Minibinder mutations against an OB domain-containing protein

The target is an OB domain-containing protein from a Planctomycetota bacterium.

Target sequence: MPNNSKTYISELKDNVGQEVTLCGWLYQSRASGKIQFLIIRDGTGLCQCILEKGKVSNELFEQLKHLGQESSLAVTGTIRADERSVGGFELAVTNAKIISPATDYPIQIDERYFRLDHPEFC

Starting binder sequence: SVEDRIDIFTHFLSNEQRDKFMNFFANEGGKFYARVRELQAEEHKDEDEYDDKFFAYIKEIGNQ

Predicted structure:
Amino acid sequence: MPNNSKTYISELKDNVGQEVTLCGWLYQSRASGKIQFLIIRDGTGLCQCILEKGKVSNELFEQLKHLGQESSLAVTGTIRADERSVGGFELAVTNAKIISPATDYPIQIDERYFRLDHPEFC
Amino acid sequence: SVEDRIDIFTHFLSNEQRDKFMNFFANEGGKFYARVRELQAEEHKDEDEYDDKFFAYIKEIGNQ
Repeated sequence: MPNNSKTYISELKDNVGQEVTLCGWLYQSRASGKIQFLIIRDGTGLCQCILEKGKVSNELFEQLKHLGQESSLAVTGTIRADERSVGGFELAVTNAKIISPATDYPIQIDERYFRLDHPEFC
Repeated sequence: SVEDRIDIFTHFLSNEQRDKFMNFFANEGGKFYARVRELQAEEHKDEDEYDDKFFAYIKEIGNQ
């Protein structure tokens, strides 16, 4: 009986045609107006996740478009074998949850007035 | 970016179409980018219309 909590990327060969949830960090992304490719890492490999406008909420599509590299997230969708994709497998996204957005210390603070005005960094 | 769109849209080509596109891109890259610049200069309703035209051009190349 499959466990609904998490699948590791190294296990994807056993899950073709199945809906799984991957948890990890955004390694790389590419985007057009209608399609995003998100490459997720979880320590066992890399998986390309395809996000299509209309297959997820518009709000989620826009959130993921602006998600910083190395943010942590969970993605849910159906696995397909695909030799063009990194790692040989691809996930067609139906849902995602951002766990922790990356980049709490943006470089542009230095450019604005060369100081940090937000002490929450401590 | 133009490179992101090339990567995304060629992913959806058949193997035959992708081979033809890559051969054109390798031999006629200057023409490819010139046409892309023309497309970027056109008026588009939204990014989706631009993307549709961009993908149509990539498919045109792949169907040569």

All structures and binding effects described here are computed predictions, not measurements.

The first mutant combines D4→Q and R18→Q in the binder, and predicted affinity falls. In the starting design, D4 in helix 1 lies against target R30 and hydrogen-bonds to the backbone of target A31, while R18 in helix 2 sits against target R84 despite their shared positive charge. The mutant cannot be placed reliably on the target, and the effects of the two mutations cannot be separated. The starting sequence remains the working design.

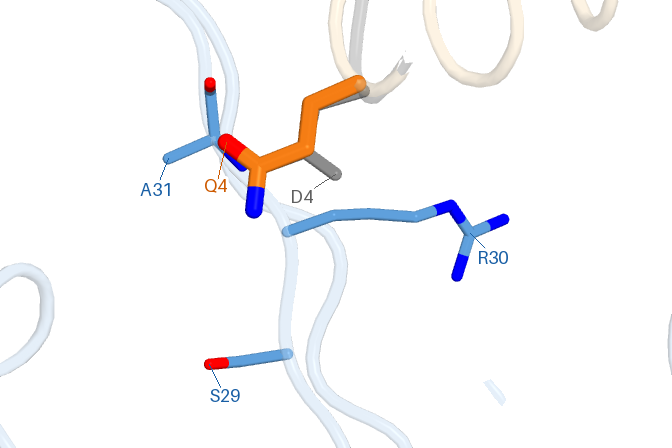
D4→Q near target S29, R30 and A31, with the old side chain in gray, the new one in orange and target residues in blue. Throughout, dashed lines are the polar contacts of just the one model drawn; the text counts only contacts that most of the models share.

With R5→Y in helix 1, predicted affinity rises. The arginine only rested on target S32; tyrosine keeps that contact and adds a hydrogen bond to the backbone of target G33. Binder F9 also comes against target S32 and I35, and binder D51 against S32. The ring probably helps the binder settle around this target loop, where glycine leaves the backbone accessible. Y5 joins the working design.

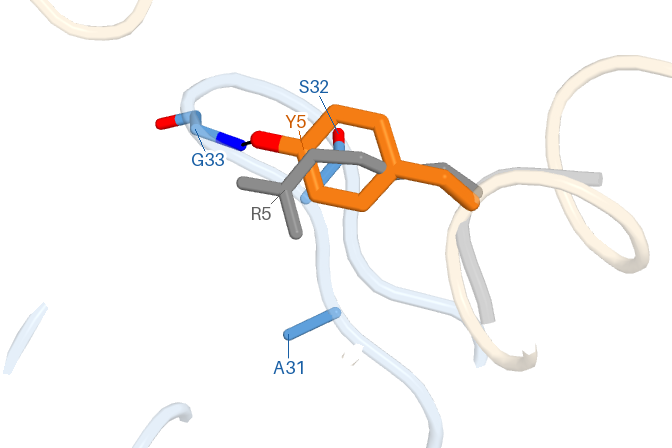
R5→Y beside target A31, S32 and G33.

D4→L makes predicted affinity fall sharply. Leucine still touches target R30, but its side chain cannot hydrogen-bond to the A31 backbone as aspartate does. Farther off, binder H11 loses a hydrogen bond to target D82, and binder S14 and N15 lose theirs to target R84. A new contact between binder D48 and target K53 does not compensate. D4 appears to be a polar anchor for helix 1, and it is kept.

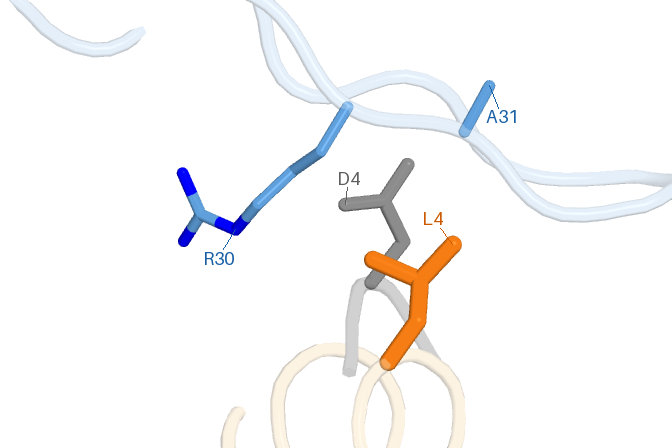
D4→L with target R30 and A31.

Predicted affinity is essentially unchanged by E47→Q in helix 3. Glutamine stays against target G33 but, being neutral, gives up the salt bridge to target K65. That charge pair seems to contribute little, as is common when water competes for surface charges. The working design retains E47.

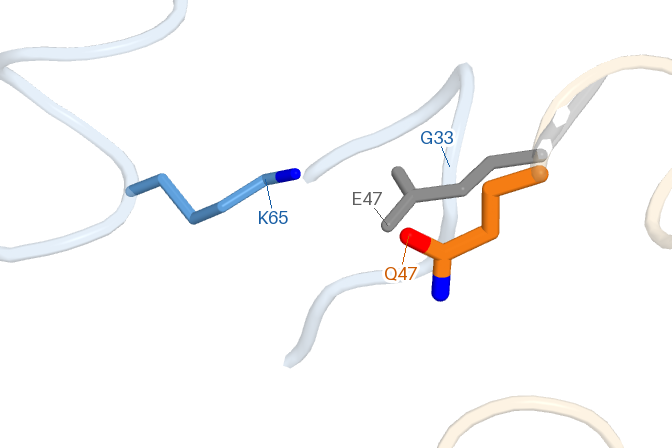
E47→Q near target G33 and K65.

The next mutant pairs D4→N with H11→F, both in helix 1, and predicted affinity falls steeply. Binder H11 lies on target F37, hydrogen-bonds to target D82 and E90, and reaches target R84 through a backbone hydrogen bond. Phenylalanine offers a ring without the polar nitrogens, and asparagine removes the charge next to target R30. Either could matter, but the mutant has no dependable binding pose to tell them apart. Neither mutation is kept.

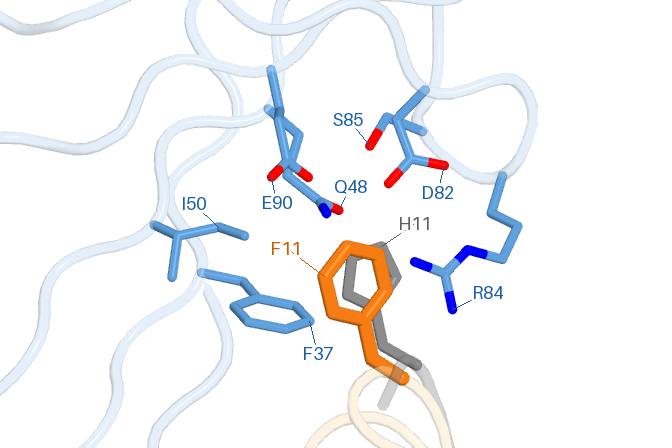
H11→F among target F37, Q48, I50, D82, R84, S85 and E90.

L13→F, in the loop after helix 1, brings a large fall in predicted affinity, and the model finds no convincing placement for the binder. L13 meets the target only through a backbone hydrogen bond to R84, so side-chain contacts do not explain the result. The bulkier ring may distort the binder's own turn. Leucine stays.

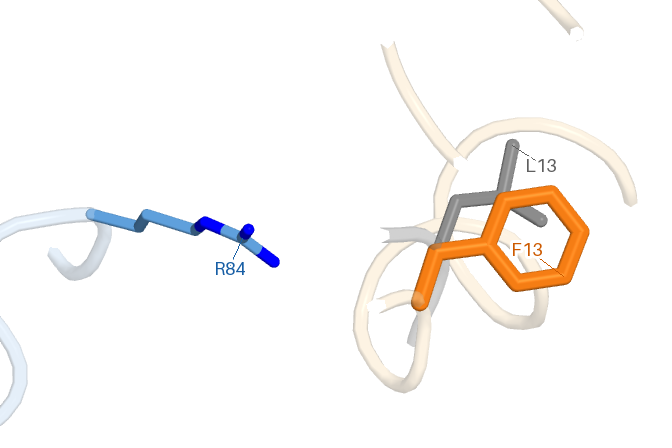
L13→F near target R84.

After F9→Y in helix 1, predicted affinity holds about level. The ring still covers target S32 and I35, and tyrosine adds a hydrogen bond to S32, while binder H11 loses its bond to target D82. The gain and loss may offset each other. F9 remains in the working design.

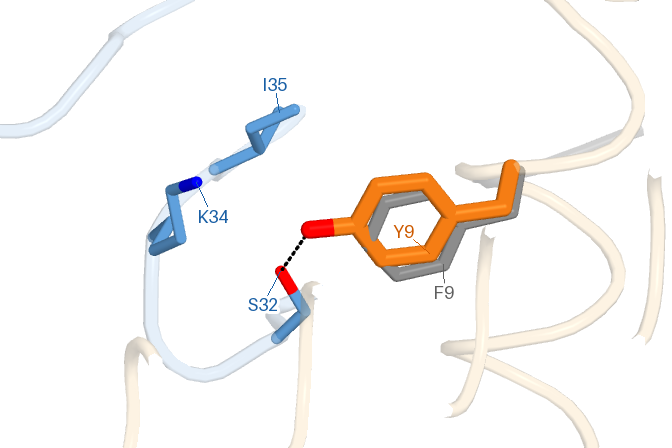
F9→Y beside target S32, K34 and I35.

When D7→E and F24→Y are made together, predicted affinity rises. In helix 1, glutamate preserves the contact and salt bridge that aspartate made with target R30, and binder D4 now forms its own salt bridge to that arginine. The longer side chain may let both acids share it. Position 24, in helix 2, has no persistent contact with the target before or after. This mutant alone cannot apportion the credit, and both mutations are carried forward.

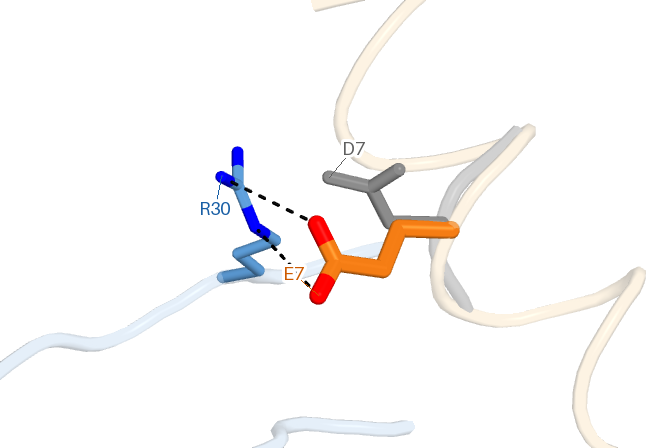
D7→E next to target R30.

Predicted affinity rises with E16→K in helix 2. Neither residue makes lasting contact with the target. The interface does change elsewhere: binder F12 regains a contact with target I50 that the starting design had. The charge reversal may act through the binder's own conformation or through longer-range electrostatics, but the contacts do not establish a cause. K16 enters the working design.

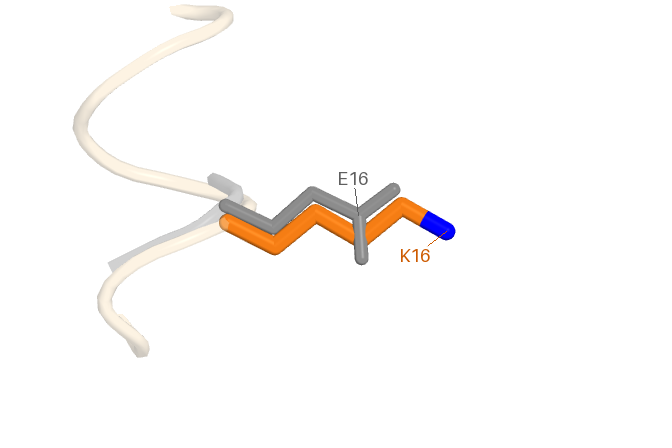
E16→K, with no target residue close enough to be drawn.

D4→T produces a steep fall in predicted affinity. Threonine remains against target R30 but loses both the salt bridge and the hydrogen bond to the A31 backbone. Binder H11 also lets go of target D82, and binder F12 of target I50. Taken with the leucine result, this suggests that neither a hydrocarbon nor a hydroxyl can stand in for the carboxylate. D4 is retained.

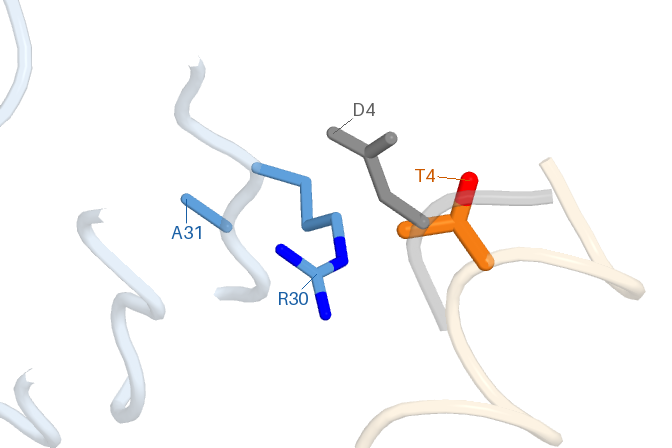
D4→T with target R30 and A31.

With D51→M in helix 3, predicted affinity falls a long way. Binder D51 nestles against target S32, G33 and K34, hydrogen-bonding to S32 and to the backbone of the other two. A short carboxylate is well suited to accepting bonds from a loop's backbone amides, whereas methionine is longer and largely nonpolar. That mismatch probably explains why the mutant has no well-defined pose. The working design keeps D51.

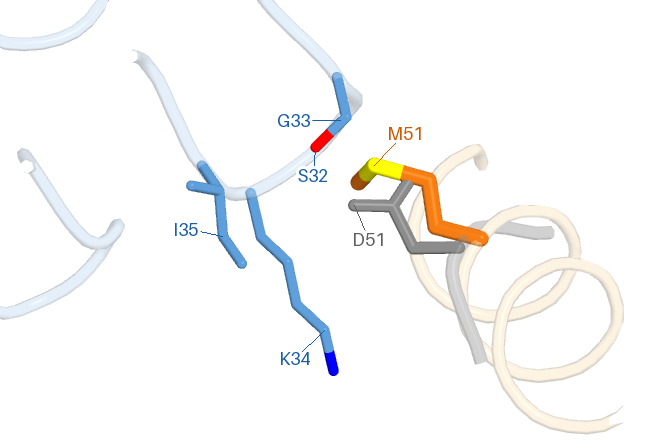
D51→M, overlaid on the working design's pose, with target S32, G33, K34 and I35.

Reverting position 7 with E7→D makes predicted affinity fall. In the current working design, E7 touches target R30 without a salt bridge. Aspartate restores the bridge, but binder F12 loses contact with target I50. An added charge pair is thus no guarantee of improvement, and glutamate may better suit the seating of helix 1. E7 stays, and this comparison suggests it contributed to the earlier gain with F24→Y.

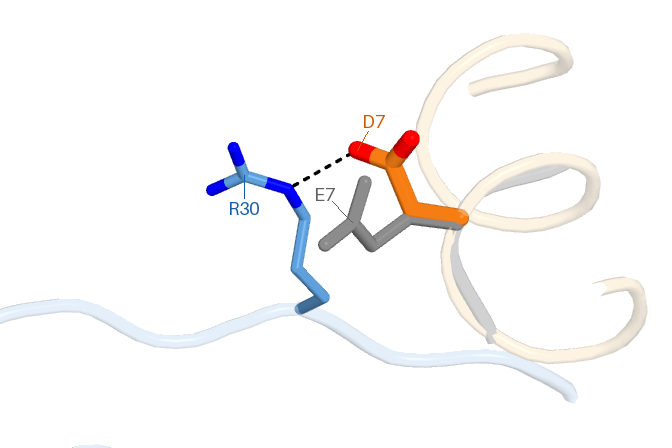
E7→D next to target R30.

For the double mutant Y5→Q and D51→E, predicted affinity falls heavily, and no trustworthy pose emerges. Both binder positions engage the same target loop, Y5 at S32 and G33, and D51 from S32 through K34. Glutamine removes the ring, while glutamate keeps the charge but extends it by one carbon, which could misalign the hydrogen bonds. The loss cannot be assigned to either mutation, and both are dropped.

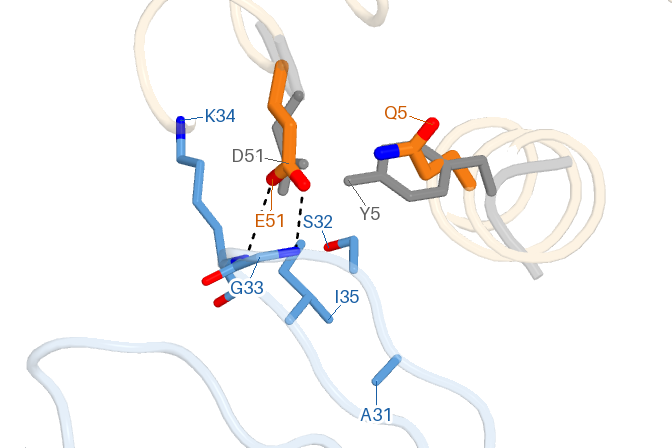
D51→E and Y5→Q around target A31, S32, G33, K34 and I35.

H11→E leads to a large fall in predicted affinity. Glutamate keeps the contact with target F37 and the backbone bond to target R84, but puts a negative charge beside target D82 and E90, where histidine made hydrogen bonds. Binder T10 and S14 lose their backbone bonds to R84, and binder F12 leaves target I50. Repulsion likely unsettles this end of the interface, which seems to need a hydrogen-bond donor. H11 is kept.

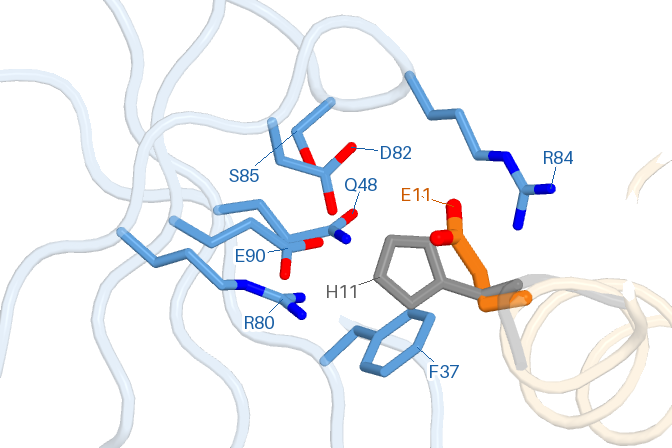
H11→E among target F37, Q48, R80, D82, R84, S85 and E90.

Predicted affinity falls with R18→K in helix 2. Lysine leaves a positive charge near target R84, just as arginine does, while hydrogen bonds from binder H11 to target D82 and from binder S14 to R84 disappear. Flat guanidinium groups can stack despite like charges, so arginine may be better tolerated here, though the contacts do not show this directly. R18 remains.

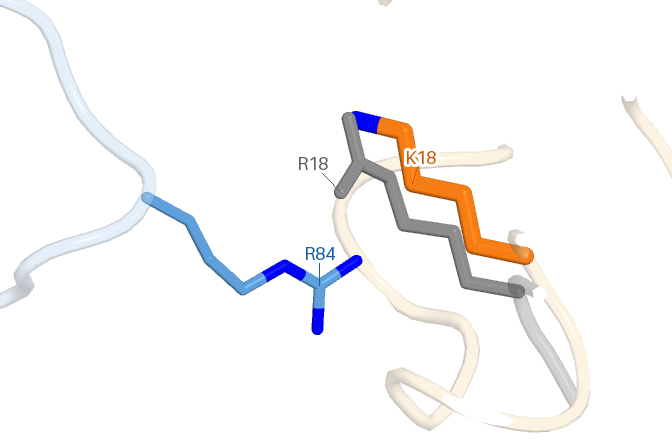
R18→K near target R84.

Combining D4→N with I8→F in helix 1 makes predicted affinity fall sharply, leaving the binder without a credible pose. Binder I8 is closely surrounded by target R30, A31, S32, I35 and F37, and phenylalanine may be too large for that space. Asparagine also cannot form the D4 salt bridge to R30, so either mutation could be responsible. Neither is adopted.

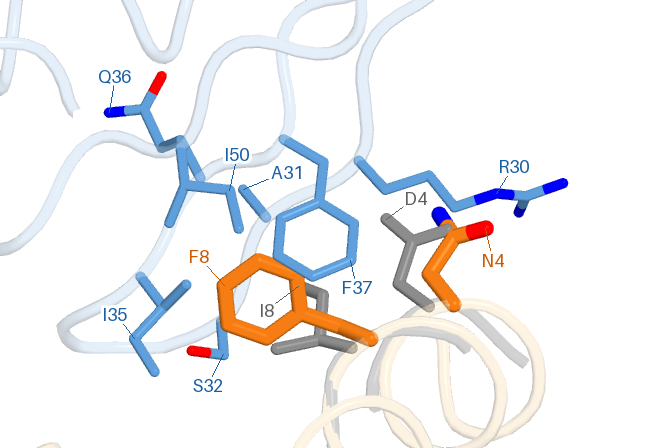
I8→F and D4→N, overlaid on the working design's pose, with target R30, A31, S32, I35, Q36, F37 and I50.

The best design overall carries R5→Y, D7→E, E16→K and F24→Y. Its predicted affinity is far higher than that of the starting design, and its interface is modelled with confidence.

Final binder sequence: SVEDYIEIFTHFLSNKQRDKFMNYFANEGGKFYARVRELQAEEHKDEDEYDDKFFAYIKEIGNQ

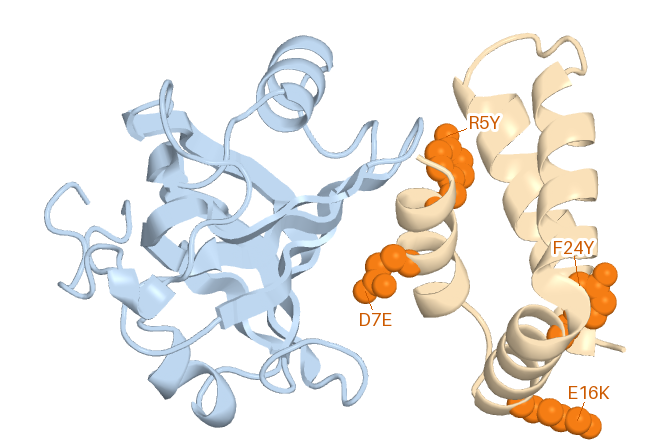
The final complex, with the target in pale blue, the binder in pale orange and side chains that differ from the start as orange spheres.

For this target, the predictions favor a nonpolar face on helix 1 with closely fitted polar groups around it. Binder I8, F9 and F12 together cover target I35, F37 and I50; tyrosine serves about as well at position 9. Target R30 and A31 are best met by aspartate at binder position 4, with glutamate at 7. The target's S32 to K34 loop suits tyrosine at 5 and a short acid at 51. Histidine at 11 offers both a ring for target F37 and hydrogen bonds to D82 and E90. Target R84 is held largely by the binder's backbone around residues 10 to 14, with leucine preferred over phenylalanine at 13 and arginine over lysine at 18. Away from the interface, lysine at 16 is favored, while Y24 has no demonstrated benefit of its own.

The predictions argue against removing the carboxylate at binder position 4, placing an acid at 11 or putting a long nonpolar side chain at 51. Enlarging I8 is suspect, though it was never tested alone. Salt bridges need judging individually: the one from binder E47 to target K65 appears dispensable, and restoring one at position 7 accompanies lower predicted affinity.